Substitutions in a nanobody designed against MepB

The target was the MepB protein from Sphingobacterium.

Target sequence: MIKELKQLGEILSKNITNLTEDKDCAGYFGFNFQLDQRNIKFRKAKITPTKVGQFVTLWKRDAQGQTTAFTADDAIDYYIIAAEQEPHAGLFVFPKQVLIDRQILTTAQKEGKRGFRVYPDWSITQNKQATQSKNWQGQYFIDLRIPTQEIKEKLTAILQMS

Starting nanobody, numbered sequentially along the chain: EVQLVESGGGLVQPGGSLRLSCAASGRTSSISDMAWYRQAPGKGRELVAGINEYIDLDYADSVKGRFTISRDNAKNTLYLQMNSLRPEDTAVYYCVAYIPINKYGYTSYGKFIQYWGQGTLVTVSS

Co-folded model of the target and the binder:
Amino acid sequence: MIKELKQLGEILSKNITNLTEDKDCAGYFGFNFQLDQRNIKFRKAKITPTKVGQFVTLWKRDAQGQTTAFTADDAIDYYIIAAEQEPHAGLFVFPKQVLIDRQILTTAQKEGKRGFRVYPDWSITQNKQATQSKNWQGQYFIDLRIPTQEIKEKLTAILQMS
Amino acid sequence: EVQLVESGGGLVQPGGSLRLSCAASGRTSSISDMAWYRQAPGKGRELVAGINEYIDLDYADSVKGRFTISRDNAKNTLYLQMNSLRPEDTAVYYCVAYIPINKYGYTSYGKFIQYWGQGTLVTVSS
Repeated sequence: MIKELKQLGEILSKNITNLTEDKDCAGYFGFNFQLDQRNIKFRKAKITPTKVGQFVTLWKRDAQGQTTAFTADDAIDYYIIAAEQEPHAGLFVFPKQVLIDRQILTTAQKEGKRGFRVYPDWSITQNKQATQSKNWQGQYFIDLRIPTQEIKEKLTAILQMS
Repeated sequence: EVQLVESGGGLVQPGGSLRLSCAASGRTSSISDMAWYRQAPGKGRELVAGINEYIDLDYADSVKGRFTISRDNAKNTLYLQMNSLRPEDTAVYYCVAYIPINKYGYTSYGKFIQYWGQGTLVTVSS
């Protein structure tokens, strides 16, 4: 079990169940699991050499074997994107509706994206579009270097746990 | 080692087009990203366009809508289609390949080995 998944379970005092690897996304550490009956899709973003932020693929294969964005109708409640750049580490915990609103997931009205860029708090953005993305993403970002109780409180709030 | 050889530069009038190519050889399966940089006389090098995966493209603001980067992984070749060329596009254009340096086999500190071509001159003049 990768370190981020172990941390999630320990911080929340909850078991991760139904864990499966998404082999098509092994380069981005793709996993699917349940956490307190919530269906979660997990990825870890990559640092890229020419742009601020980190890149993550978020796609599946359709019936014809072609890559396509995830959809609003997929049975996934939350998308968790880990980001690491020593000494920094964090998690984006995106509710499905947020990714629908930001047109990352495919809806009946518009095709989504097969990948997108995430901007952890430590990333310094210099253009308007990146800064706008950082601003909305920051509402769902959790710095893993803060005290564990604070991490638990933020995770519990975003995941809507009792 | 990676070797990069650029071609396609030359003299062109304003409004014209050129297509640059960069053939990569050697340890090409380790390349994660490729890019075009340019250096105008008396200026520093600047990023023109970058490509990561087939879906993450990056363009300098000054070339958006005029230049298109693409990569043919089967041929290990990077392209830059340059349309609507302007005198300020005059520069030596460099192809760059990036290979990630991973510590402990799983952690990246955001460091890459860079391999540079020798450059190809583009002159945009009447």

All structures and outcomes here were computed, and none was measured in an experiment.

Trial 1. Introducing F112T into the binder lowered its predicted affinity sharply. In the parent sequence, F112 in CDR3 lay against target I47, T48 and P49. The variant could not be placed reliably on the target, suggesting that small, polar threonine could not replace an aromatic ring covering this loop.

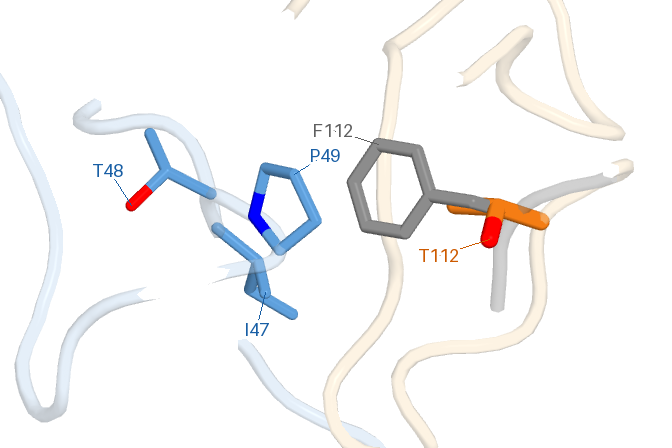
F112T overlaid on the parent pose, with the old side chain gray, the new one orange and target I47, T48 and P49 blue. The close-ups each come from a single predicted structure, whose polar contacts are dashed; the text goes by what most predictions agree on, which may be fewer bonds.

Trial 2. The predicted binding verdict on Y98K/Y109F/F112Y was much worse. These CDR3 positions had supplied three aromatic contacts: Y98 with target P49 and T50, Y109 with target E86, and F112 with target I47 to P49. No dependable pose emerged, and the loss could not be assigned to one substitution.

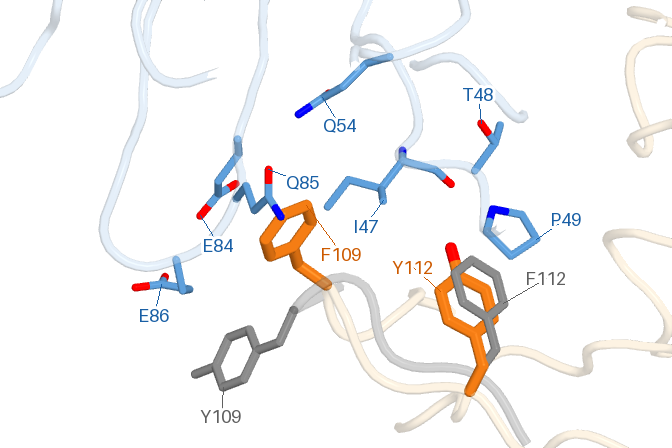
Y109F and F112Y overlaid on the parent pose, near target I47 to P49 and E84 to E86.

Trial 3. Carrying D56L, the binder was expected to attach less firmly. D56 in CDR2 had formed salt bridges with target K51 and R117 while resting on target F55. Leucine kept only the F55 contact. Binder D58 picked up a bridge to K51, but this apparently did not make up for the missing charge.

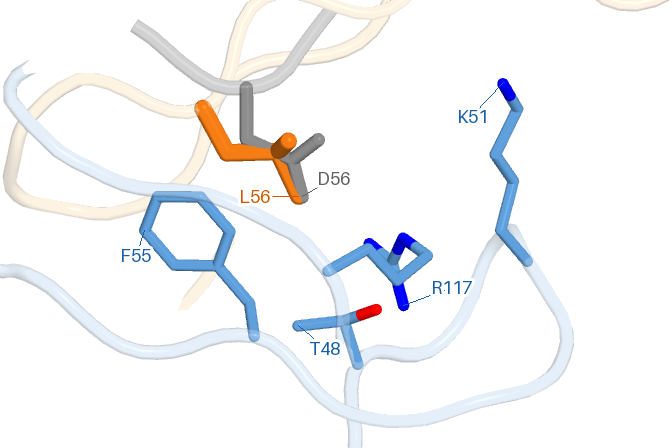
D56L beside target K51, F55 and R117.

Trial 4. A35N/D58Q/T107R against the parent sequence was roughly a tie in predicted binding. In CDR2, Q58 kept the contact with target K51 and added a hydrogen bond to target T50. Position 35 in CDR1 only grazed T50 before and after, while position 107 in CDR3 gave up a marginal contact with target E84. Framework L47 lost its contact with T50, so gains and losses may have cancelled. The substitutions were not kept.

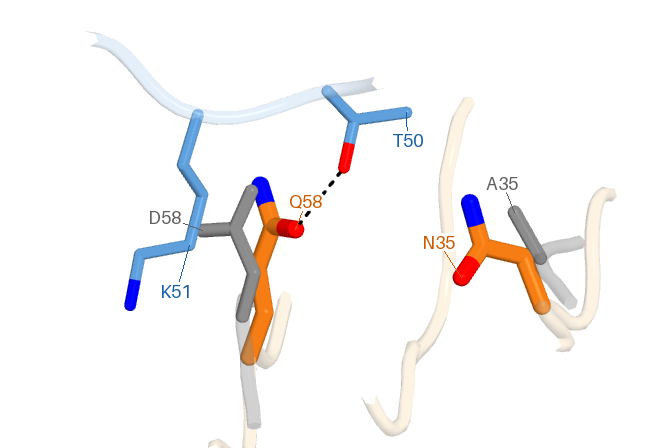
D58Q and A35N near target T50 and K51.

Trial 5. The sequence containing I55L/Y98L/F112N was predicted to bind far more loosely. I55 in CDR2 had touched target F55 and R114, while binder Y98 and F112 had covered target I47 to T50. Removing both rings from that loop was a plausible cause, though the variant gave no trustworthy pose to inspect.

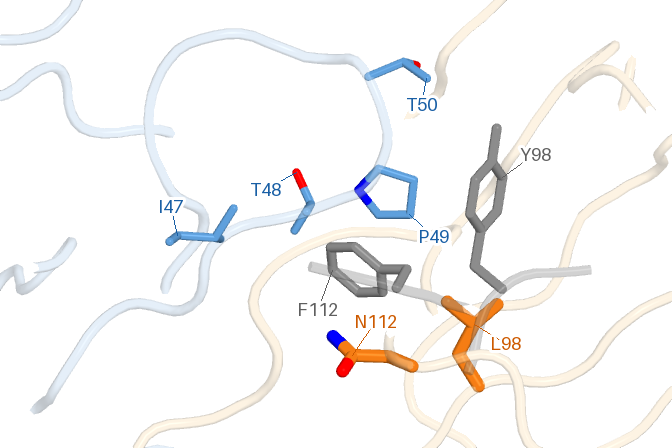
F112N and Y98L with target I47 to T50.

Trial 6. Introducing D33E/F112Y lowered the binder's computed affinity. In CDR1, E33 kept the contact with target P49 and reached target T50, forming a hydrogen bond. Y112 stayed on target T48 and P49 but exchanged packing against target I47 for a hydrogen bond to its backbone. Binder Y54 also met target F55, and binder I55 left target R114. The added hydrogen bonds did not make a better design.

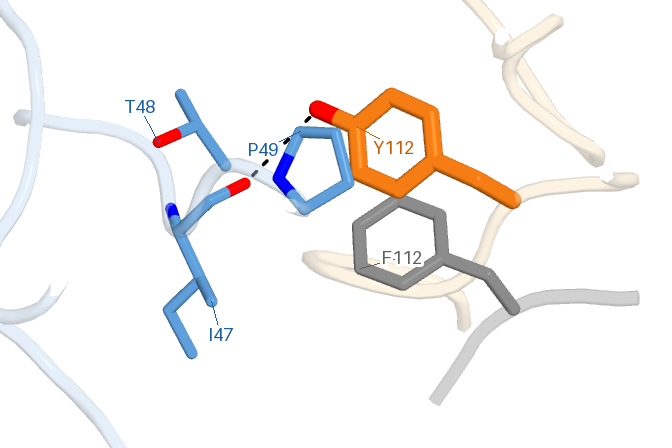
F112Y beside target I47, T48 and P49.

Trial 7. For D56I/L57E in CDR2, the verdict was weaker predicted binding. Isoleucine still touched target F55 but could not bridge to target K51 and R117. The backbone hydrogen bond from binder L57 to K51 also disappeared, as did the contact of binder I55 with target R114. Binder D58 again paired with K51, seemingly too little to compensate.

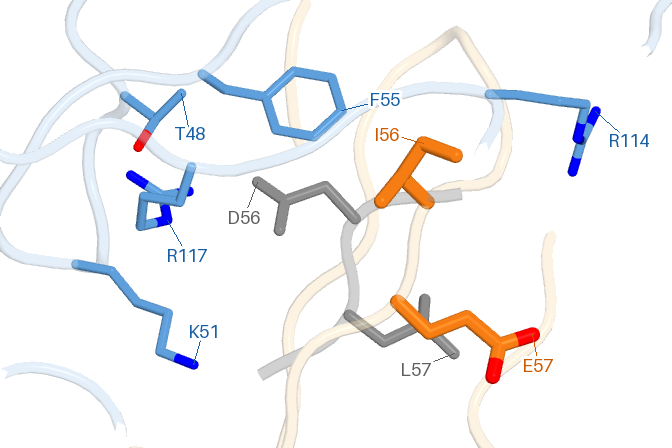
D56I and L57E near target K51, F55, R114 and R117.

Trial 8. With D33G/F112Q, the binder was expected to hold the target far less firmly. Both original side chains had rested on target P49, and the variant's placement was uncertain. Glycine removed one side chain and glutamine replaced the other's flat ring, which probably left the proline poorly covered.

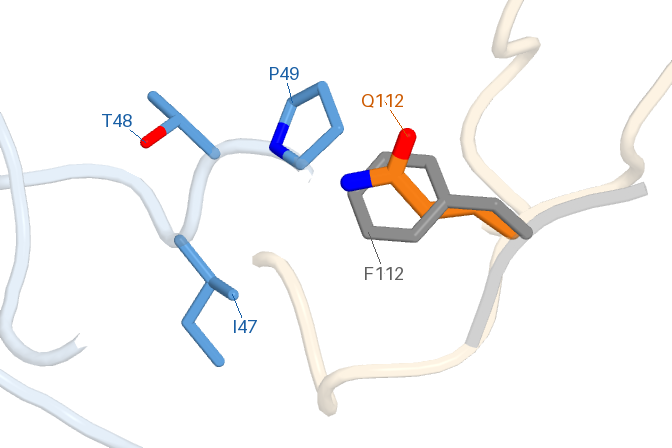
F112Q with target I47, T48 and P49.

Trial 9. Y54V/I55L and the parent sequence came out about level in modelled binding. In CDR2, Y54 had only brushed target W59, whereas V54 settled against target F55 and T57. L55 lost the contacts that isoleucine had made with target F55 and R114. Packing seemed to have shifted between neighbours without net benefit, and the parent sequence was retained.

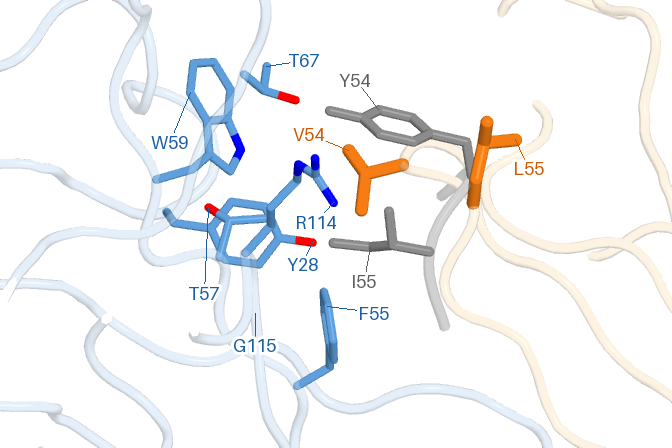
Y54V and I55L near target F55, T57, W59 and R114.

Trial 10. The sequence containing D58L bound more loosely in the prediction. Leucine preserved the contact with target K51 and added one with target T50, so the contacts alone did not explain the loss. A polar side chain may simply have suited these polar neighbours better.

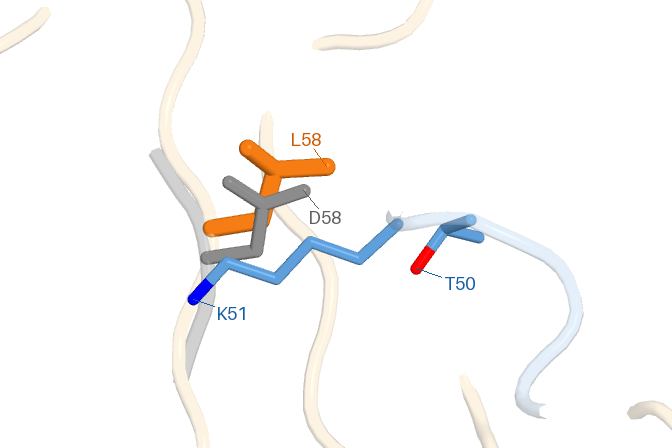
D58L beside target T50 and K51.

Trial 11. Introducing D56M reduced the predicted affinity. Methionine stayed on target F55 but lost the salt bridges to target K51 and R117. Binder D58 took up K51, and binder I55 lost target R114. As with leucine and isoleucine, hydrophobic contact appeared to be a poor substitute for negative charge here.

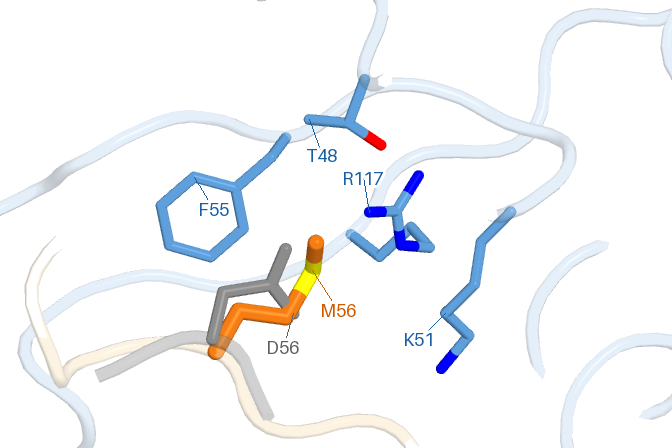
D56M beside target K51, F55 and R117.

Trial 12. The computed verdict on E53Y/L57F in CDR2 was much weaker binding. Y53 lost glutamate's hydrogen bond to target Y28, and F57 lay on target F55 without the earlier backbone bond to target K51. Binder D56, although unchanged, lost both salt bridges and its F55 contact. New contacts arose from binder L47, N52 and Y54 to target K51, Y28 and W59, respectively, suggesting that the bulkier residues had shifted CDR2 into a poorer arrangement.

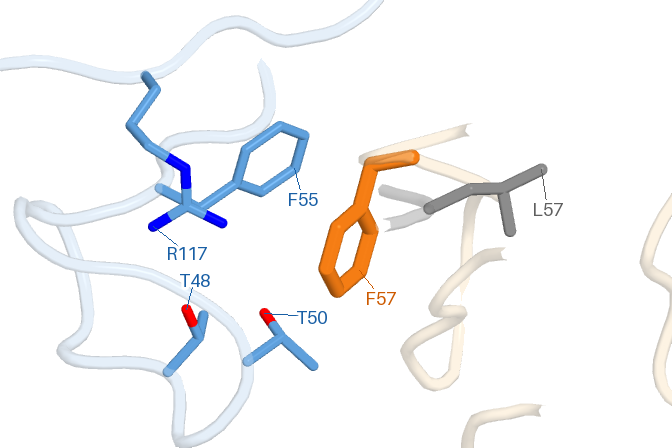
L57F near target T48, T50, F55 and R117.

Trial 13. Carrying Y54F/D56E/S108V, the binder was predicted to attach more firmly. Where tyrosine had made only a glancing contact, F54 nestled among target Y28, K46, T48, F55 and T57. E56 kept both salt bridges and the F55 contact, and also lay along target K51. V108 in CDR3 made no consistent contact, where serine had skimmed target I47 and E84 to E86, and binder I55 lost target R114. Dropping the hydroxyl may have let the ring at 54 bury itself, but no substitution was tested alone. All three entered the parent sequence.

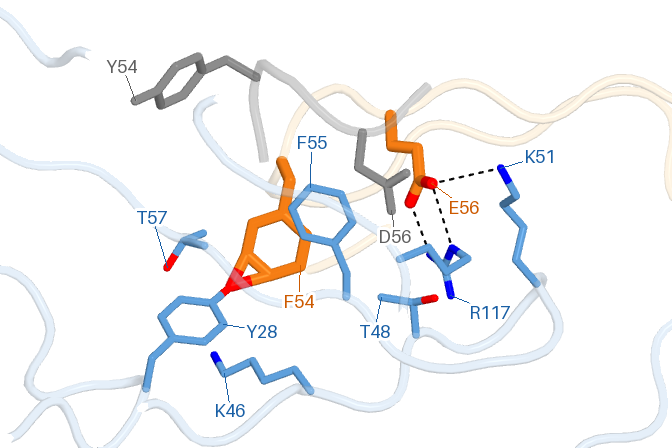
D56E and Y54F among target Y28, K46, K51, F55, T57 and R117.

Trial 14. Between D33E and the new parent sequence, the predicted binding advantage went to the variant. The longer side chain kept target P49 and added packing and a hydrogen bond with target T50. That apparently outweighed losing the contact of binder L47 with T50 and the bridge from binder E56 to target K51. D33E was carried forward. The result pointed to F112Y as the liability in trial 6, although the surrounding sequence had differed.

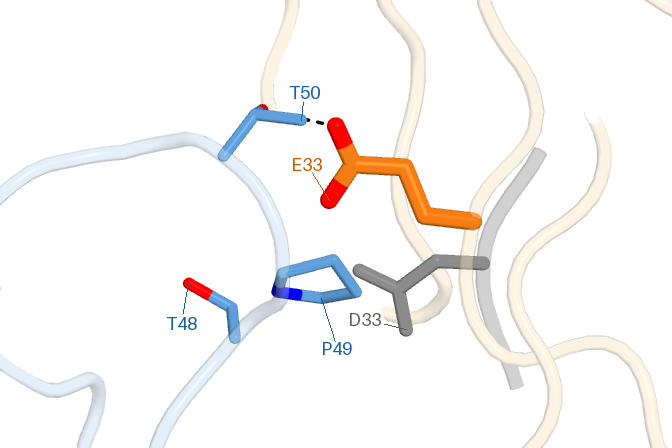
D33E beside target T48, P49 and T50.

Trial 15. The sequence containing D58N/F112W was predicted to bind more tightly. N58 remained against target K51 and gained hydrogen bonds to the side chain and backbone of target T50. W112 covered target I47 to P49, as phenylalanine had, with a broader ring. Binder S32 met P49, binder L47 returned to T50, and binder E56 traded packing on K51 for the restored salt bridge. Either substitution could have driven the gain, and both were kept.

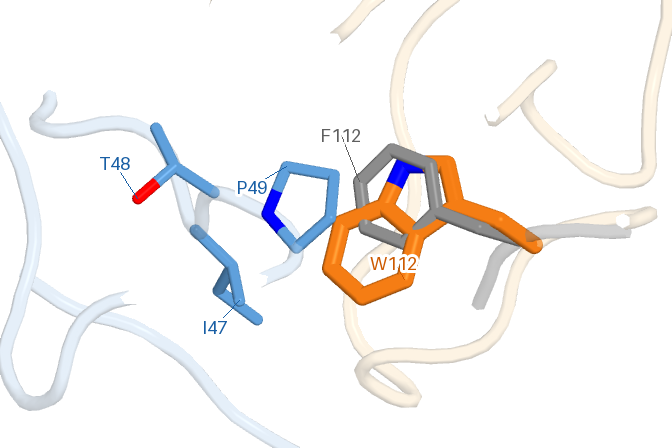
F112W beside target I47, T48 and P49.

The best design combined D33E/Y54F/D56E/D58N/S108V/F112W. Its predicted binding was far better than that of the starting nanobody, and its interface was modelled with confidence.

Final sequence: EVQLVESGGGLVQPGGSLRLSCAASGRTSSISEMAWYRQAPGKGRELVAGINEFIELNYADSVKGRFTISRDNAKNTLYLQMNSLRPEDTAVYYCVAYIPINKYGYTVYGKWIQYWGQGTLVTVSS

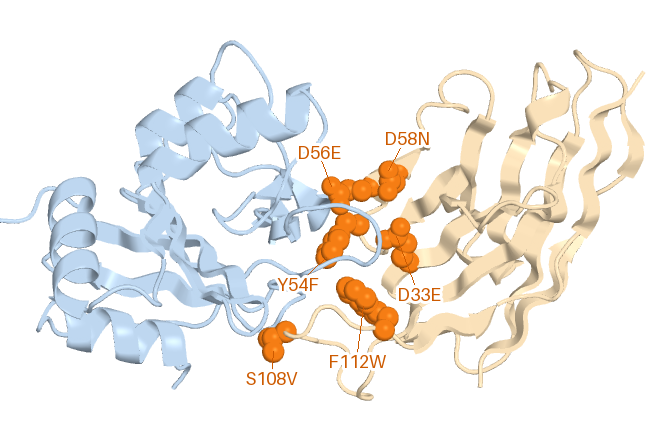
The final complex, with the target pale blue, the binder pale orange and the substituted side chains as orange spheres.

Overall, the predictions favored a binder that enclosed the target loop from I47 to K51. In CDR3 this meant aromatic residues, with tyrosine at 98 and phenylalanine or tryptophan at 112. Around target T50 it meant hydrogen-bonding side chains, glutamate at binder 33 and asparagine at 58. In CDR2 the best design had an acid at 56 facing target K51 and R117, phenylalanine at 54 against target F55 and T57, E53 paired with target K46, and the L57 backbone bonded to K51. Binder V108 and Y109 met target E86 in the final model.

The predictions disfavored hydrophobic replacements at binder 56 and leucine at 58, as well as the combinations that broke the backbone bond at 57. Every variant lacking an aromatic ring at 112 fared far worse.